Substitutions in a minibinder against a CheW-like domain

The starting design was an 84-residue helical minibinder set against a CheW-like domain-containing protein from Eubacteriales.

Target sequence: MDQDNQFNAVPEEGVPAPALDAQTVKYLLFCSDNLLFGVSADYVVEIITNHAITKLPLVPNYIRGIINLRGQIIPIVDIRLLLGQPSQSDNCIIILNIEDTLVGILVDTVQKMIDVDTALILPSPSQDTRNLVSGMCSLSEEQTMLVFDCPQILNQP

Starting binder sequence: RSFFDRDPELRRRYLERLERYARENGESPRDWFDFFAALLRNDDDDDDFANWTDDEFEDQFFRLMMTLAKLMGFNNFLEFFFNQ

The two are predicted to dock like this:
């Protein structure tokens, strides 16, 4: 009961010194084309469903358009198309704040928040030319989370 | 500061390109203006955007352009919008 932080995923019994670089970070899980992704919750502003997206002229197809969210114009990126996958519904948007820039990403579904020990994140053999996956983490024998590299969305060469 | 604020020539070329694109695709420059006016009248916050000053409209527009440049990559953004 005297635990003093909201990310207390460290075992209570004998609070050992954490592994030198281990820490627990909260991730929002989402699905795109049957792949499971995790984005650090520190980037997540909100999740929006069923919001109309206004098309923009003169943009590539993975820039699905914009929304006006409470007076802020936010571009919406279809990460399914950005990764070379087919897009499905436009119903689920995750609004991200990346270094004070708001961007929405279209995903197939959002699942839940989980706590992840970052020491368990391994390098991913990414074939993605946009480098949007920075690692992977086994969540169970049957589930692997691909770590979504939020800053890379806004750092395209 | 948006990257367009530092280079008025790029701002002018971008607006000219948008007008030409609209005309070549069966839209008039008036339709483009109405498009942005309609865009900024989203019902989430009622009619407040109907009273934006020209500066407020341009600020939102060019903030969007800066974000698009980051999303697409600066060189690709310039090629896509100015060198087609």
């Amino acid at each position: 009961m005297d635990q003093d932080n909201q990310f207390n995923a460290v075992p209570e019994e004998g609070v050992p010194a954490p592994a030198l670089d281990a820490q627990t970070v909260k991730y929002l899980l989402f699905c795109s084309d049957n792949l499971l992704f995790g984005v650090s919750a520190d980037y997540v502003v909100e999740i929006i469903t069923n919001h109309a997206i206004t098309k923009l002229p003169l943009v590539p197809n993975y820039i699905r358009g914009i929304i006006n969210l409470r007076g802020q114009i936010i571009p919406i990126v279809d990460i399914r198309l950005l990764l070379g996958q087919p897009s499905q519904s436009d119903n689920c948007i995750i609004i991200l704040n990346i270094e004070d820039t708001l961007v929405g990403i279209l995903v197939d579904t959002v699942q839940k928040m989980i706590d992840v020990d970052t020491a368990l994140i391994l390098p991913s053999p990414s074939q993605d030319t946009r480098n949007l996956v920075s690692g992977m983490c086994s969540l169970s024998e049957e589930q692997t989370m691909l770590v979504f590299d939020c800053p890379q969305i806004l750092n395209q060469p | 500061r948006s990257f367009f604020d530092r280079d008025p020539e790029l701002r002018r070329r971008y607006l000219e390109r948008l007008e030409r694109y609209a005309r070549e695709n069966g839209e008039s420059p008036r339709d483009w203006f109405d498009f942005f006016a309609a865009l900024l009248r989203n019902d989430d916050d009622d009619d407040d955007f109907a009273n934006w000053t020209d500066d407020e409209f341009e600020d939102q527009f060019f903030r969007l352009m800066m974000t698009l440049a980051k999303l697409m990559g600066f060189n690709n953004f310039l090629e896509f919008f100015f060198n087609q």

Binder helix 3 lay across a largely hydrophobic patch that included target L56, I63, I66, I73, P75, V77 and V103. Aromatic residues from binder helices 1, 2 and 4 gathered around the target loop running from P57 to P60. All structures here were modeled, so every effect on binding is a prediction, not a measurement.

Trial 1. With D44->N and L71->N, the binder was predicted to bind much more weakly than the start. Binder L71 had nestled among target I63, P75, V77, V103, I153 and L154, whereas binder D44 only grazed target N68. The variant could not be placed reliably, but a polar amide probably suited that hydrophobic pocket poorly.

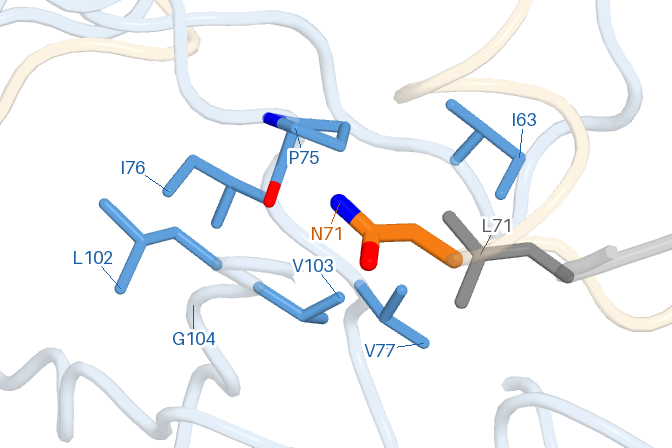
L71->N laid onto the earlier pose near target I63, P75, V77 and V103, with the old side chain gray, the new one orange and target residues blue. These views use one predicted model apiece and draw its polar contacts as dashes; the discussion ignores those that don't recur across predictions.

Trial 2. M72->Y and F80->S gave weaker predicted binding and an uncertain pose. Binder M72 had touched target P60 and I63, and binder F80 had covered target L58, V59 and P60. Serine may have left that loop uncovered, or the rigid tyrosine may have fitted less well than methionine.

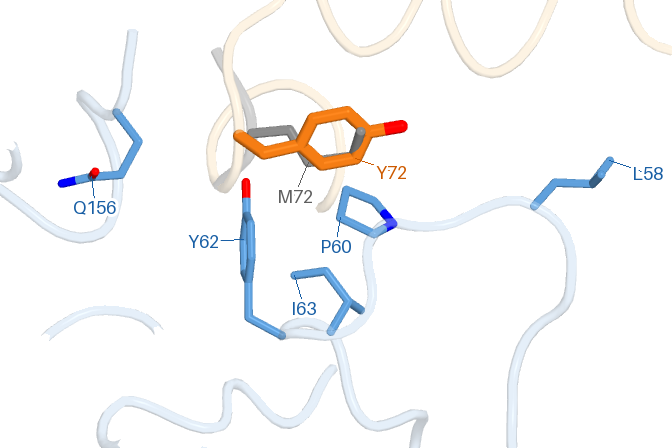
M72->Y with target L58, P60, Y62 and I63.

Trial 3. The pair L71->V and M72->F was predicted to bind far more weakly, again without a dependable pose. These neighbors on binder helix 3 had shared target I63. Both stayed hydrophobic, which suggested that shape mattered: valine shortens the reach toward target V77 and V103, while phenylalanine adds bulk near target P60.

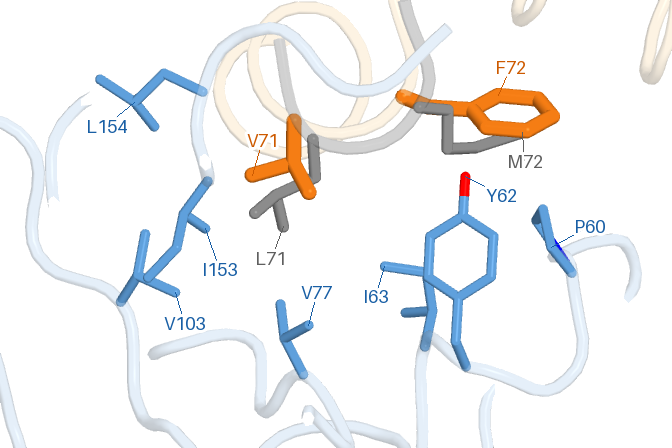
L71->V and M72->F with target P60, I63, V77 and V103.

Trial 4. L39->W, L64->F and G73->N sharply weakened predicted binding. Binder L39 had rested on target T54 and I66, binder L64 on target L56, I66, I73 and P75, and binder G73 had skimmed the target's C-terminus. No trustworthy pose emerged. The larger rings may have crowded target I66, or the binder loop may have needed glycine's flexibility.

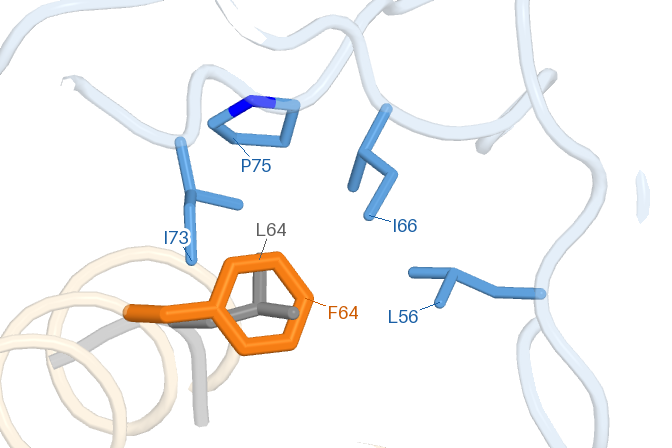
L64->F with target L56, I66, I73 and P75.

Trial 5. Combining R17->H, R30->E and F35->W produced a design predicted to bind more tightly, and it became the best design so far. Binder W35 kept the contact with target P57, a good partner for an aromatic face, but lost target T54. Binder position 17 still only brushed target L58, and position 30 stayed off the interface. Elsewhere, binder N42 gained a hydrogen bond to target T54 and binder Q84 met target L58. No single substitution could be credited.

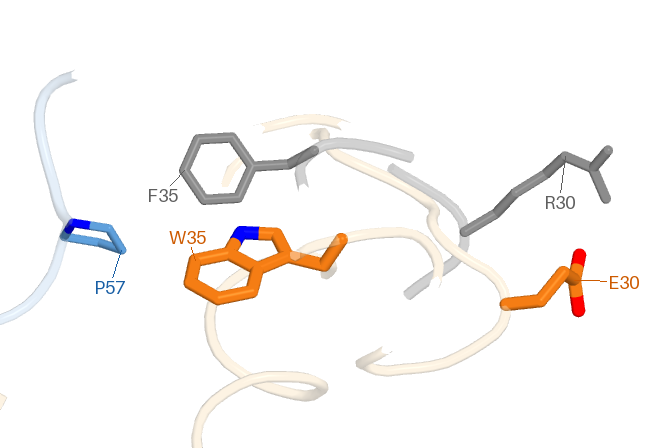
F35->W and R30->E, with the old binder laid onto the new pose and target P57 drawn.

Trial 6. D43->Q and L71->I were predicted to tighten binding further and were carried forward. Binder D43 had made no lasting contact, but the longer, neutral Q43 hydrogen-bonded to target T54 and the backbone of target I66, while binder N42 lost its bond to T54. Binder I71 retained target P75, V77 and V103 but gave up I63, I153 and L154. Binder K70 also gained a hydrogen bond to target T101. The new polar contacts plausibly contributed, though neither substitution was tested alone.

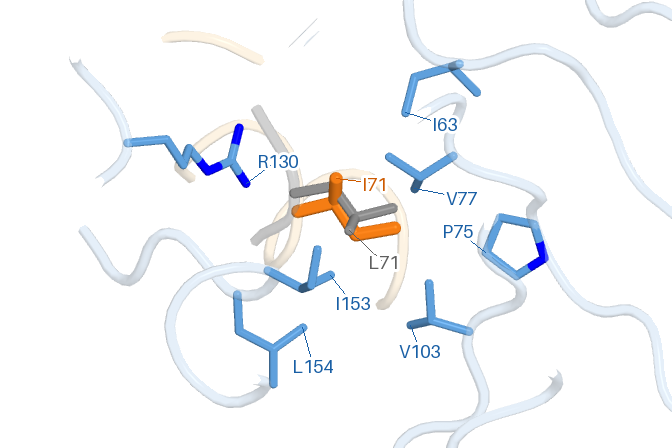
L71->I with target I63, P75, V77, V103, I153 and L154.

Trial 7. After E19->R and T67->A, the binder was predicted to bind more weakly than the trial 6 design. Binder position 19 was off the interface in both. On helix 3, binder T67 had touched target P75 and T101, whereas alanine reached only P75, making the shorter side chain the likelier cause.

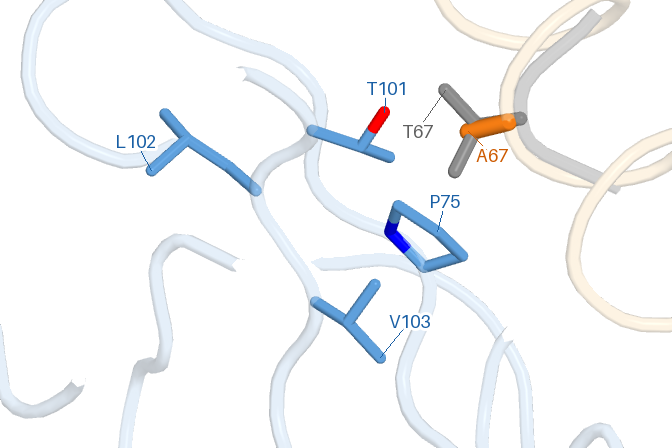
T67->A with target P75, T101, L102 and V103.

Trial 8. Predicted binding also weakened with Y21->E and F74->Y. The ring of binder Y21 had leaned against target P57 and L58, and glutamate held neither. Binder position 74 did not engage the target before or after, so the loss probably came from putting a charge where a ring had covered a nonpolar loop.

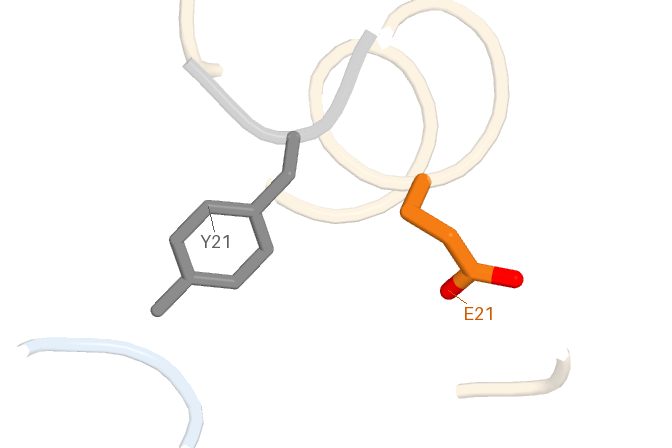
Y21->E, with the old binder laid onto the new pose and no target residue close enough to draw.

Trial 9. The variant carrying L39->M and F49->L was predicted to bind more weakly. Binder M39 touched target T54 as leucine had, while binder L49 kept target N68 but lost the ring's contact with target I73. The hydrogen bond from binder K70 to target T101 also disappeared. These losses may have outweighed the gains, which included a bond from binder Q60 to the backbone of target I73.

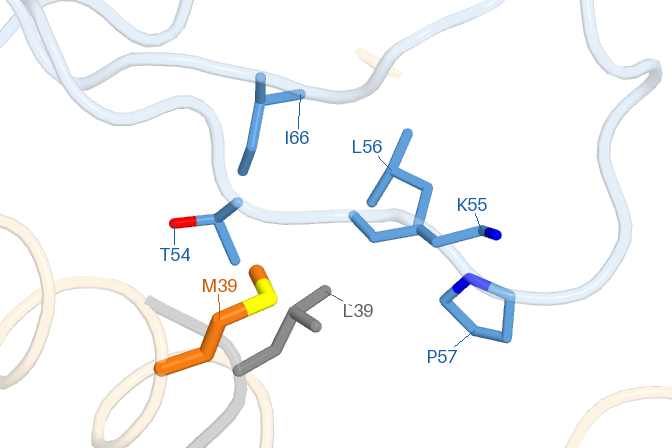
L39->M with target T54, L56, P57 and I66.

Trial 10. Y21->W with T67->V was predicted to bind more tightly, replacing the trial 6 design as the best design so far. Binder W21 still met target P57 and L58, binder V67 still met target P75 and T101, and binder I71 regained target I63. A broader ring and a methyl in place of threonine's hydroxyl may each have buried more nonpolar surface.

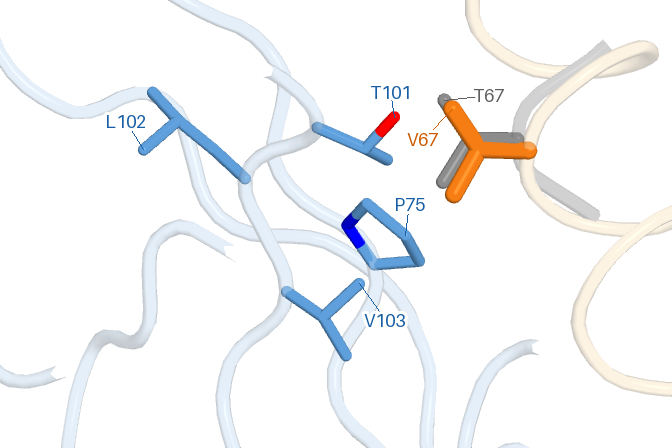
T67->V with target P75, T101, L102 and V103.

Trial 11. Together, Q43->L, F80->M and F81->L were predicted to bind much more weakly than the trial 10 design. Binder L43 stayed beside target T54, I66 and N68 and bonded to N68 through its backbone, but lost glutamine's hydrogen bonds to T54 and I66. Binder M80 no longer reached target P60, and binder L81 let go of target L58. Binder W52 also left target G71 and I73. Polar anchoring and aromatic cover were lost together, and either could have mattered.

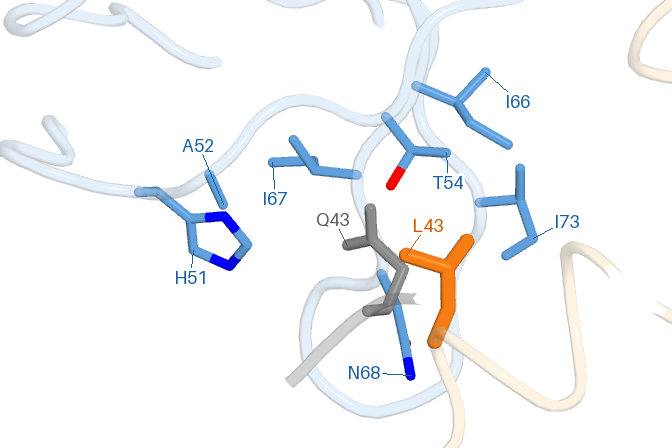
Q43->L with target T54, I66, I67 and N68.

Trial 12. A large drop in predicted binding followed V67->A and M72->Q. As in trial 7, binder A67 touched target P75 but missed T101. Binder Q72 kept target P60 and added I63, though this brought a polar amide against nonpolar side chains, probably at a cost. Binder W21 also lost target P57, and binder I71 lost a backbone hydrogen bond to target R130.

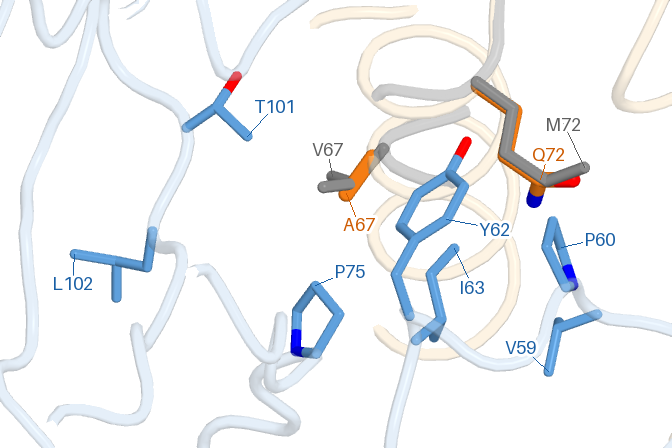
M72->Q and V67->A with target P60, I63, P75 and T101.

Trial 13. With W21->F, D46->I and F80->A, the design was predicted to bind far more weakly. Binder W21 had covered target P57 and L58, and binder F80 target L58, V59 and P60, but their smaller replacements only grazed L58. Binder position 46 remained off the interface. Binder F81 picked up target V59, apparently too little to make up for uncovering the loop.

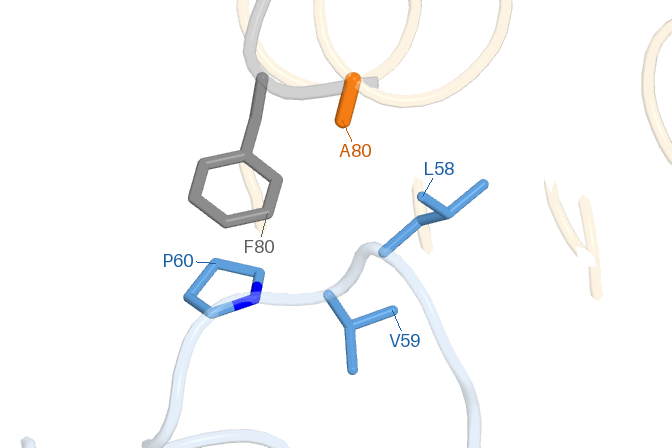
F80->A with target L58, V59 and P60.

Trial 14. F4->I and N42->D left the binder predicted to bind much more weakly. Binder position 4 never engaged the target, and binder N42 gave up only a glancing touch on target T54, so the direct contacts did not explain the drop. Binder W21 lost target P57 and binder W52 lost target G71 and I73, hinting at a shift in fold or pose.

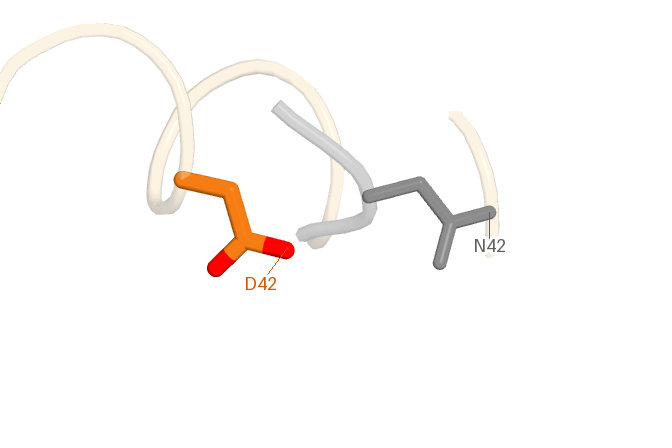
N42->D, with the old binder laid onto the new pose and no target residue close enough to draw.

Trial 15. For D44->T and F81->W, the prediction was also much weaker binding. Binder position 44 stayed clear of the target, and binder W81 touched target L58 just as phenylalanine had. Binder L68 lost target L56 and binder W52 lost target G71. The larger ring or the altered loop may have disturbed the fit, but the cause was unclear.

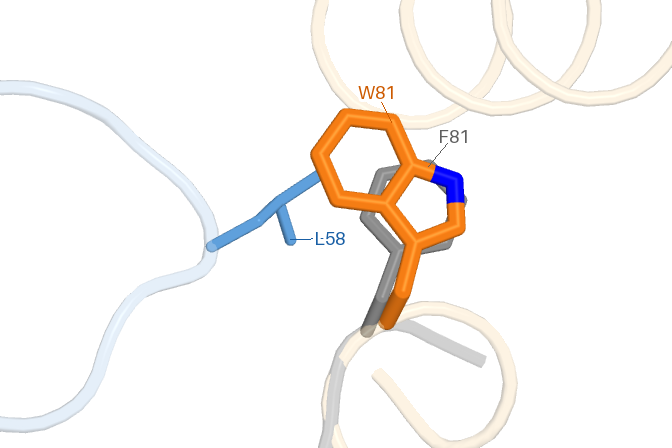
F81->W with target L58.

Trial 16. F49->L and M72->I were predicted to weaken binding. Binder position 49 lost its faint contact with target N68, and binder W52 again left target G71 and I73. Binder I72 added target Y62 and I63 to methionine's contact with P60, yet the wider reach did not rescue the variant. F49->L had also featured in trial 9, suggesting that the ring helped this binder loop sit well.

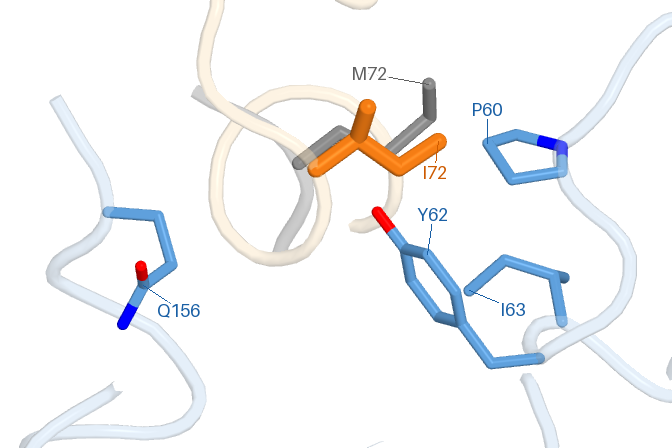
M72->I with target P60, Y62, I63 and Q156.

The best design overall came from trial 10 and carried R17->H, Y21->W, R30->E, F35->W, D43->Q, T67->V and L71->I. It was predicted to bind much more tightly than the start, with a confidently modeled interface.

Final binder sequence: RSFFDRDPELRRRYLEHLERWARENGESPEDWFDWFAALLRNQDDDDDFANWTDDEFEDQFFRLMMVLAKIMGFNNFLEFFFNQ

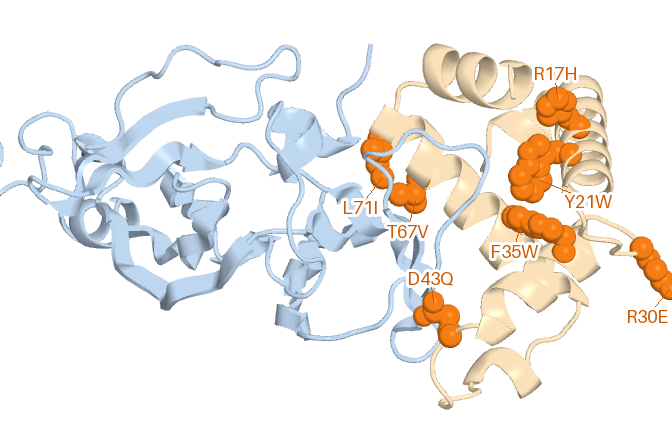
The final complex, with the target pale blue, the binder pale orange and side chains that differ from the start as orange spheres.

The predictions favored aliphatic side chains on the target's central hydrophobic patch: binder L64, V67, L68 and I71, flanked by L39, L40 and M72. They favored aromatic cover for the target's P57 to P60 loop, from binder W21, W35, F80 and F81. At the edge, they favored a hydrogen-bonding glutamine at binder 43, facing target T54 and the I66 and N68 backbone, with binder W52 over target G71 and I73.

Because substitutions always came in groups, the cautions are tentative. The predictions argued against asparagine or valine at binder 71, alanine at 67, smaller side chains at 21 and 80, and the replacements tried for F49, M72 and F81. Larger rings at binder 39 and 64 fared poorly too, so the target appeared to favor well-fitted hydrophobic side chains over bulk alone.